The starting design is a 113-residue nanobody set against a bacterial DUF1893 domain-containing protein, where it lies across a helix, a neighbouring strand and nearby loops. Nothing here has been made or tested: the structures and the effects on binding are all predictions.

Target: MKEWQEKIDDLQQAGLTLQVEKAGRVIFASAEPMLKPLLLCLQRRRSDMAGATVIDKIVGRAAAYLCVEGKVAEVITPLASHGAQEVLQQAGIPLQAQRVVAQIMNRDNTGPCPMEQLAGQARSAEEFYQALSARIAVKQAQE

Starting design: DVQLQASGGGSVQAGGSLRLSCVASQNIFSDGLMGWYRQVPGSQRERVALILEDTLIYAGSVEGRFTISRDNAKNSIYLQMNNLKPEDSAVYYCRAKYNRSYWGQGTQVTVSS

The predicted pose of the binder on its target:
Amino acid sequence: MKEWQEKIDDLQQAGLTLQVEKAGRVIFASAEPMLKPLLLCLQRRRSDMAGATVIDKIVGRAAAYLCVEGKVAEVITPLASHGAQEVLQQAGIPLQAQRVVAQIMNRDNTGPCPMEQLAGQARSAEEFYQALSARIAVKQAQE
Amino acid sequence: DVQLQASGGGSVQAGGSLRLSCVASQNIFSDGLMGWYRQVPGSQRERVALILEDTLIYAGSVEGRFTISRDNAKNSIYLQMNNLKPEDSAVYYCRAKYNRSYWGQGTQVTVSS
């Protein structure tokens, strides 16, 4: 079994959605769904995230943009989208994926998930990160 | 090479408590992702509890009943298991993960109704 496939198996066995590794150490881990783990890692562990390996359960365009913003060294996932491939290839970040699909769908399977729609409108990782951060700031102000 | 030794399993009636211990042959628990998994015959190992620095992650079925802790001075992690149920019966394994995984041999926990 290839080394990157073993990392996917480890993620699944641990029941995690995200594990971030750097210099042979796990620096971040989460079982929370969606983009929250990557965003938290970027917000709390940005300097450690640079040059790290990201193992993530699902990598669409949105997750790929956050990885680019974090300047990660590689991305490993059981499931990636075509948009993730495009974003990571343009940034020069290696992607290892077991499966690649056209796009990440919403819960009703009627269209792209909301974060993929937002990511599709962005022209860069920085633009996406700023748009996502603004969206979260509005939500937190309403609490 | 790192060796992990799990202990503290046994038989207990439902509602009882057990405390599992896992000691490492080297000082590795200060770094990386550590935790406890369990396995019943015919199933894959499942995550019970993980600790990474101050982050604690529990399986929903054990949250509120089990507590993971770490003692870096003793190269040990622990699992305090309270209010045990028959469905908690399994072989419990400790794991240390950073660049690679190290697994203990496991300790049997049997909970009778």

Numbering runs sequentially along each chain rather than by an antibody scheme. On the helix side, the binder's framework residues Y37 and W103 rest against target Q13, with Y37 also reaching A14, while framework R47 hydrogen-bonds to the backbone of target A14 and G15. Binder L33, L50, L52 and I57 cover a largely nonpolar surface formed by target L16, V26, F28, A29 and S30. Salt bridges join binder D31 to target R25, binder R95 to target D10, and binder K97 to target D10 and E21. Each variant is made from the working design, the best one so far, and is compared with it.

Q: Does swapping Y to F at position 98 make the binder stickier to the target?

A: No, it is predicted to be about equally sticky. This CDR3 residue only grazes target G24 and R25 with either ring, so the tyrosine hydroxyl seems to add little. The working design keeps Y98.

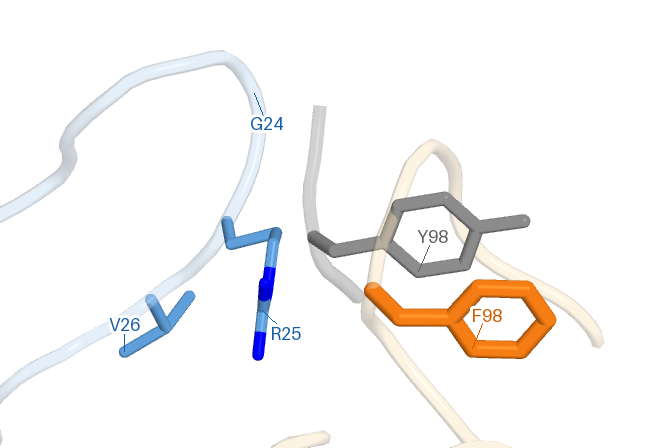
Y to F at position 98 near target G24, R25 and V26, with the old side chain in gray, the new one in orange and target residues in blue. The close-ups each come from a single predicted structure, whose polar contacts are dashed; the discussion ignores those that don't recur across predictions.

Q: How does a variant with I to T at position 57, R to K at 95 and N to L at 99 compare with the working design in affinity?

A: It falls far short in predicted affinity. Beforehand, I57 in CDR2 leans on target A29 and S30, while in CDR3, R95 pairs with target D10 and N99 brushes G24. Afterwards the binder cannot be placed reliably. A smaller nonpolar surface at 57 or a shorter reach at 95 could be responsible, but the swaps cannot be judged separately, and none is kept.

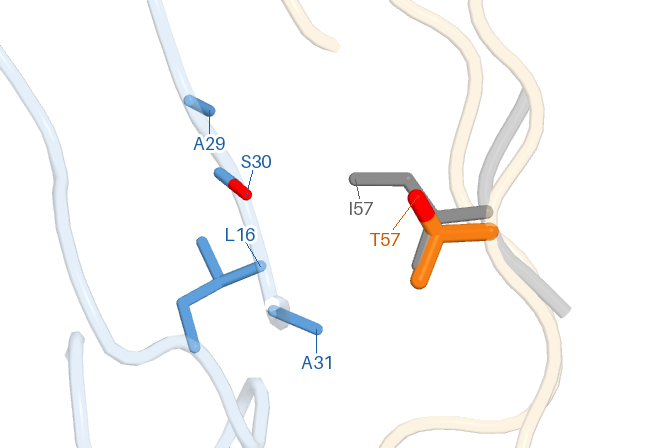
I to T at position 57, with target L16, A29, S30 and A31.

Q: Is L to Y at position 33 favourable or unfavourable for binding?

A: Unfavourable, as computed. L33 in CDR1 sits against target V26. Tyrosine retains that contact and adds a hydrogen bond to target Q19, yet does worse. Perhaps the larger ring fits less comfortably, or the bond fails to repay the cost of taking polar groups out of water. L33 stays.

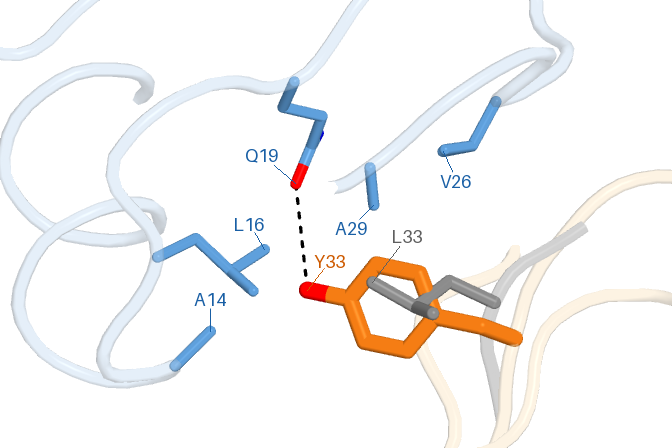
L to Y at position 33, with target L16, Q19 and V26.

Q: Does G to N at position 32 give a stickier binder?

A: No, the modelled stickiness is about the same. Neither residue at this CDR1 position makes a lasting contact with the target, so the added amide apparently has nothing to offer the interface. G32 remains.

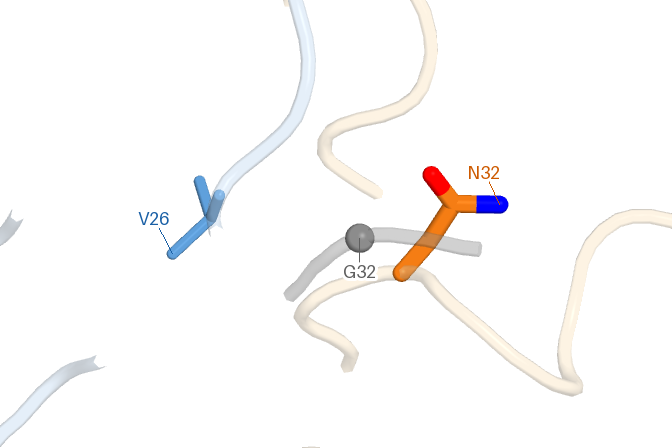
G to N at position 32, with target V26.

Q: How does the variant with L to R at position 52 measure up to the working design?

A: Its expected affinity is far lower. L52 in CDR2 nestles against target V26 and F28, and with arginine there is no dependable bound arrangement. A likely reason is that this greasy patch offers nothing to compensate a buried charge. The swap is dropped.

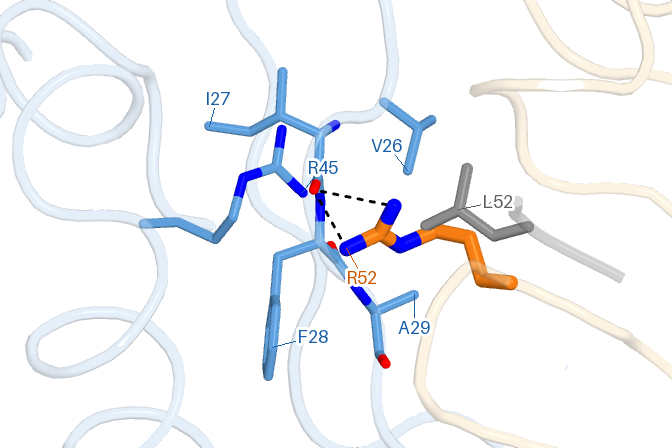
L to R at position 52, with target V26, I27, F28 and A29.

Q: Would L to R at position 33 help or hinder binding?

A: It is predicted to hinder it badly. Leucine's contact with target V26 gives way to a complex whose geometry is uncertain. Taken with the tyrosine result, this suggests that the site prefers a compact hydrocarbon to a longer side chain with a polar tip. L33 is retained.

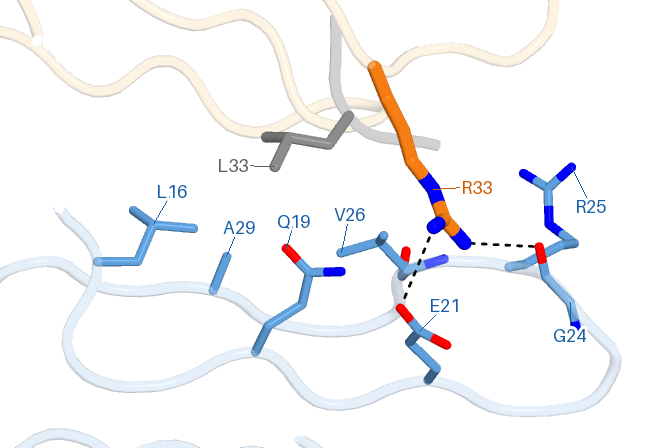
L to R at position 33, with target Q19, E21, R25 and V26.

Q: Is the binder stickier with T to L at position 55?

A: No, it is computed to be less sticky. Threonine and leucine at this CDR2 position both just skim target A29, so the extra hydrocarbon finds no new surface to cover. The contacts do not explain the decline, and T55 stays.

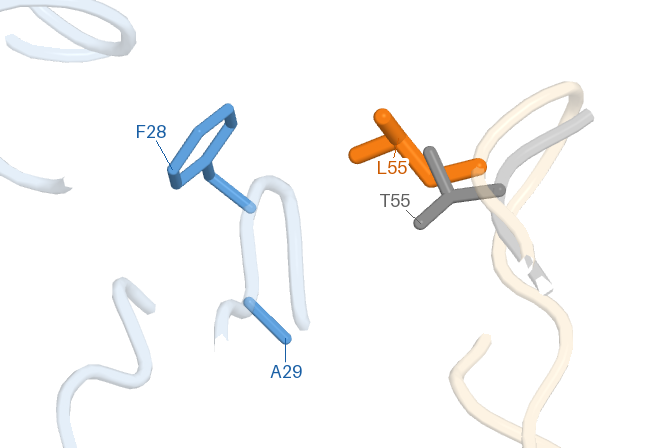
T to L at position 55, with target F28 and A29.

Q: Where does N to R at position 99 leave the affinity, relative to the working design?

A: The variant outperforms it in the prediction. N99 in CDR3 only brushes target G24, whereas R99 forms a hydrogen bond with it, backbone to backbone. The arginine side chain is not part of that bond, so it may act indirectly, by helping the loop settle against the target. R99 joins the working design.

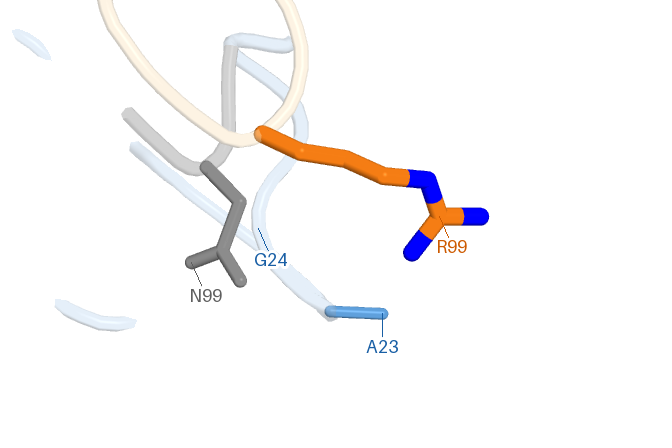
N to R at position 99, with target A23 and G24.

Q: Is T to D at position 55 favourable or unfavourable?

A: Neither; it looks neutral for predicted binding. A glancing contact with target A29 is replaced by a salt bridge to target R44, and binder I57 gains contact with target L16. Salt bridges at the rim of an interface compete with water, which may be why this brings no net benefit. T55 is kept.

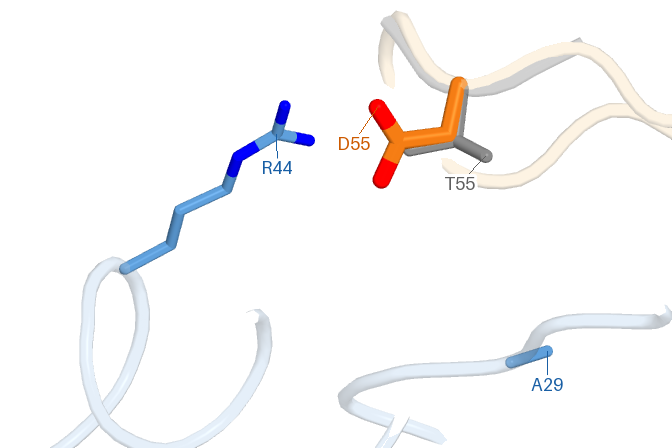
T to D at position 55, with target A29 and R44.

Q: Does K to D at position 97 make the binder stickier?

A: No, it is expected to be far less sticky. K97 in CDR3 forms salt bridges with target D10 and E21 and lies against V26. Aspartate holds none of these, and binder I57 also slips off target A29. The reversal puts a negative charge near acidic residues, which probably repel it. K97 stays.

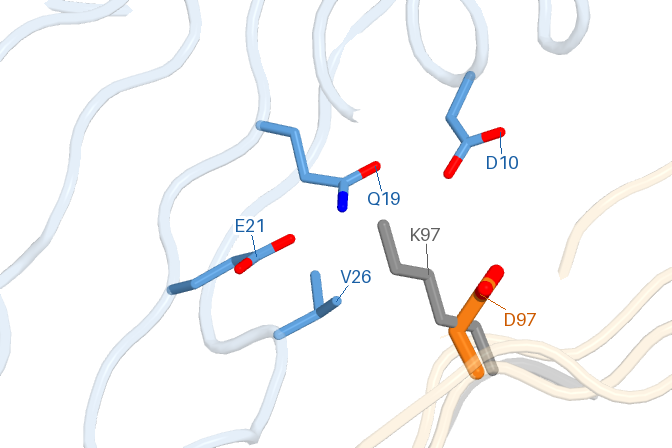
K to D at position 97, with target D10, Q19, E21 and V26.

Q: How does the variant with E to G at position 53 compare with the working design?

A: It comes out ahead in modelled affinity. E53 in CDR2 has a salt bridge to target R45, and glycine gives that up without making any stable contact of its own. The contacts therefore do not account for the gain, though glycine might let the loop adopt a more comfortable shape beside L52. G53 is carried forward.

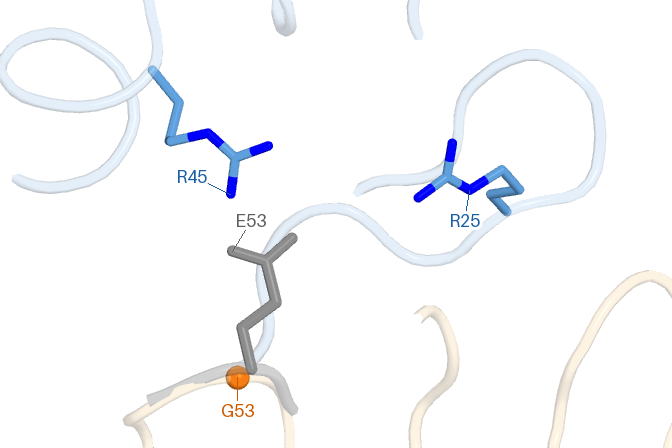
E to G at position 53, with target R25 and R45.

Q: Taken together, are F to M at position 29, D to K at 31 and M to A at 34 favourable or unfavourable?

A: Favourable, by the binding prediction. All three lie in CDR1, and positions 29 and 34 have no persistent target contact before or after. D31 rests against target R25 and forms a salt bridge with it, while K31 has a backbone hydrogen bond to that residue instead. The loop may be sitting differently, but no single swap can take the credit. All three enter the working design.

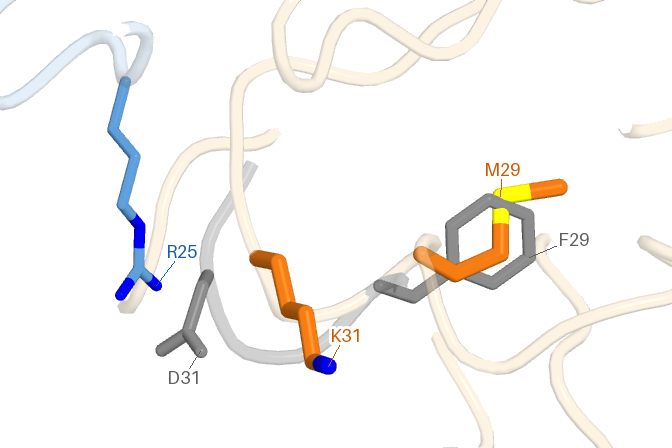
D to K at position 31 and F to M at position 29, with target R25.

Q: In this updated working design, does T to D at position 55 make the binder stickier?

A: No, here it is predicted to be less sticky. The residue trades its light touch on target A29 for equally faint ones on R44 and R45, with no salt bridge, and binder Y37 loses contact with target Q13. The same swap was neutral earlier, so its effect seems to depend on the surrounding loops. T55 remains.

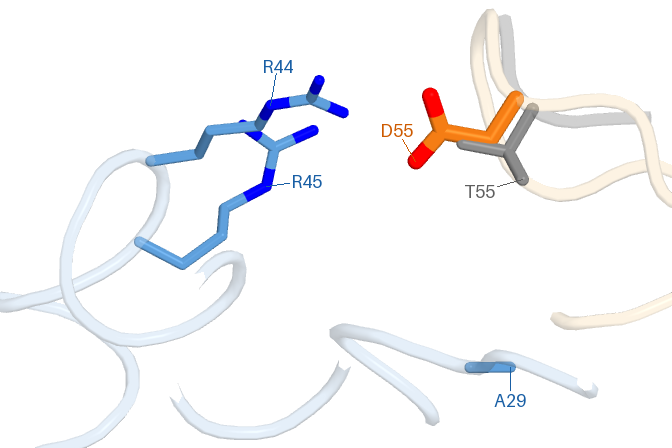
T to D at position 55, with target A29, R44 and R45.

Q: How does a variant with R to P at position 95, K to Y at 97 and R to Y at 99 fare against the working design?

A: It falls far below in computed affinity. R95 and K97 both lose their salt bridges to target D10, and P95 makes no lasting contact. Y97 hydrogen-bonds to target K7 and E21 and leans on E21 and V26. Y99 keeps the backbone bond to target G24, adds a bond to the backbone of A23 and rests on both. Elsewhere, binder K31 loses its bond to target R25, and binder I57 leaves target A29. The new contacts apparently cannot make up for what is lost, although proline could also distort CDR3. None of the swaps is adopted.

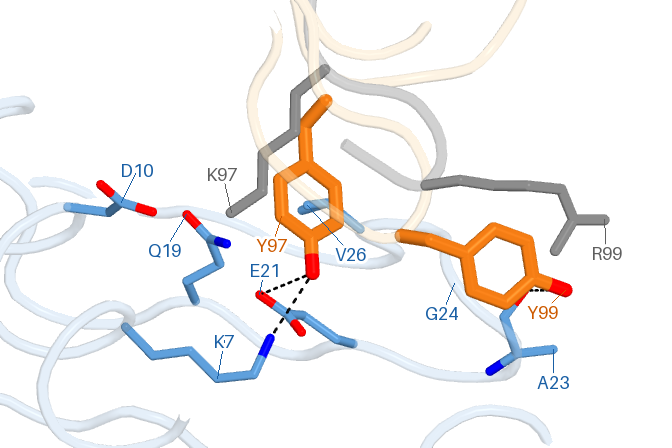
K to Y at position 97 and R to Y at position 99, with target K7, D10, E21, A23, G24 and V26.

Q: Is R to K at position 99 good or bad for binding?

A: Neither; the predicted effect is neutral. Lysine preserves the backbone hydrogen bond with target G24, which suggests that either long, positive side chain can support this loop arrangement. The working design keeps R99.

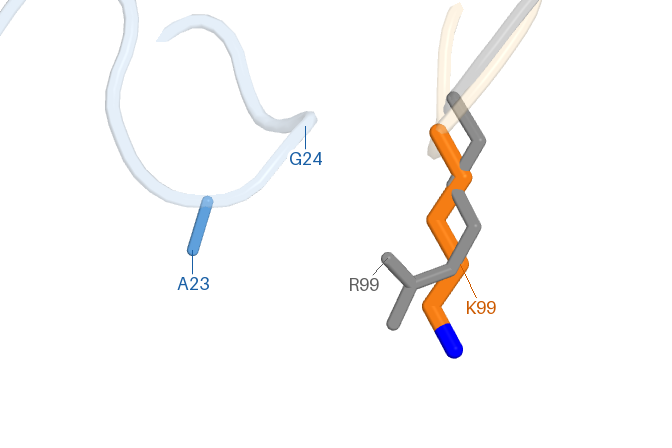
R to K at position 99, with target A23 and G24.

Q: Does I to F at position 57 yield a stickier binder?

A: No, a far less sticky one in the model. F57 still covers target A29 and S30 and now reaches L16, while binder R99 gains packing against target G24. However, binder L50 loses its contact with target L16, and binder R47 its bond to the backbone of target G15. The bulky ring seems to win its place by displacing its neighbours. I57 stays.

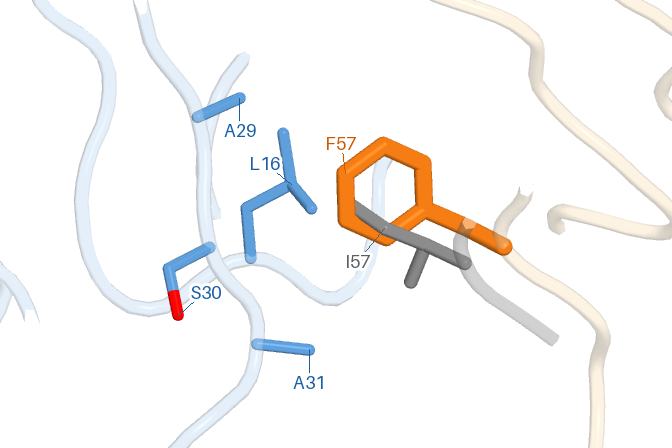
I to F at position 57, with target L16, A29, S30 and A31.

Q: How does the variant with L to N at position 52 compare in affinity with the working design?

A: It is predicted to trail far behind. Leucine's packing against target V26 and F28 gives way to a binder with no well-defined placement. Asparagine is uncharged and close to leucine in size, so alongside the arginine result this points to a need for nonpolar character. L52 is retained.

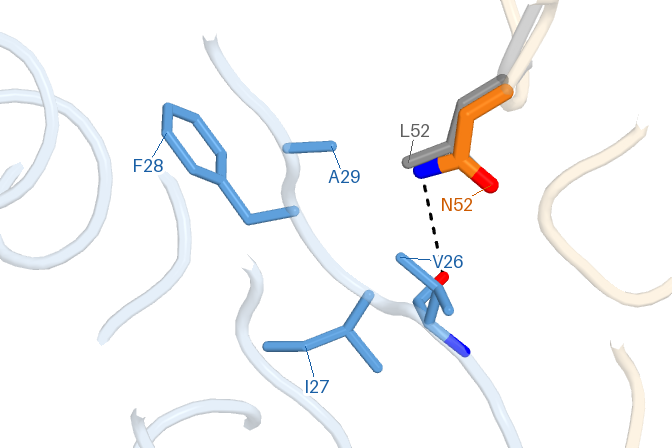
L to N at position 52, with target V26, I27, F28 and A29.

Q: Is the combination of L to W at position 50, R to K at 95 and Y to G at 98 favourable or unfavourable?

A: Strongly unfavourable for expected binding. In the working design, L50 in CDR2 touches target L16, R95 pairs with target D10, and Y98 now lies against target R25. The variant cannot be positioned with any certainty. Tryptophan may crowd the site, lysine may pair less well, and glycine may loosen CDR3, but these effects cannot be separated. All three swaps are discarded.

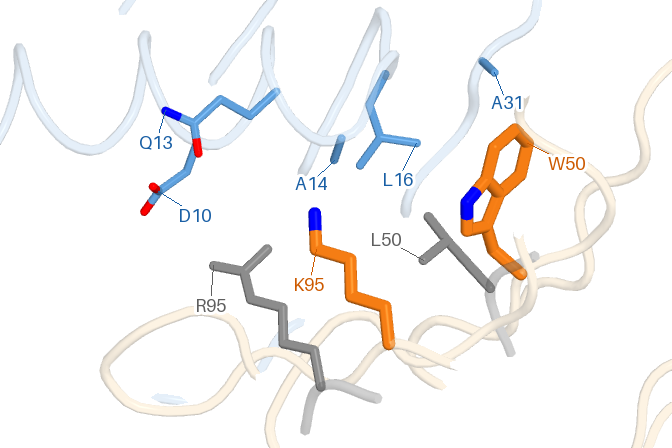
L to W at position 50 and R to K at position 95, with target D10, Q13, A14 and L16.

The best design overall carries F to M at position 29, D to K at 31, M to A at 34, E to G at 53 and N to R at 99. It is predicted to bind far better than the starting design, and its interface is modelled with confidence.

Final design: DVQLQASGGGSVQAGGSLRLSCVASQNIMSKGLAGWYRQVPGSQRERVALILGDTLIYAGSVEGRFTISRDNAKNSIYLQMNNLKPEDSAVYYCRAKYRRSYWGQGTQVTVSS

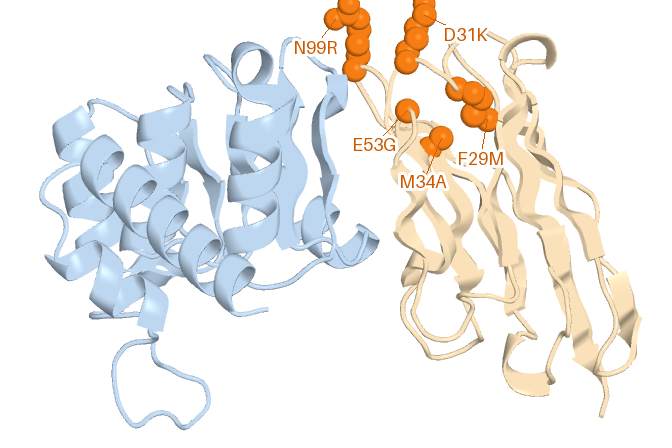
The whole final complex, with the target in pale blue, the binder in pale orange and the side chains that differ from the start as orange spheres.

Against this target, the predictions favour medium-sized aliphatic side chains over the nonpolar surface: binder L33 on target V26, L52 on V26 and F28, I57 on A29 and S30, and L50 on L16. They also favour positive charge facing target D10, supplied by binder R95 and K97. The evidence is clearest for 33, 52, 57 and 97, since 50 and 95 change only in combinations. Binder Y37 and R47 hold the target's Q13 to G15 stretch, though neither is varied.

Along target G24 and R25, the favoured design uses backbone hydrogen bonds from binder K31 and R99, with lysine serving about as well at 99, and rests Y98 against R25. Glycine is preferred to glutamate at 53, and neither alternative tried improves on threonine at 55.

The predictions argue against polar or charged side chains at 33 and 52, a bulky ring at 57 and an acid at 97. They give no reward for salt bridges to target R44 or R45, and they discourage new contacts that come at the expense of the nonpolar packing or the pairing with D10.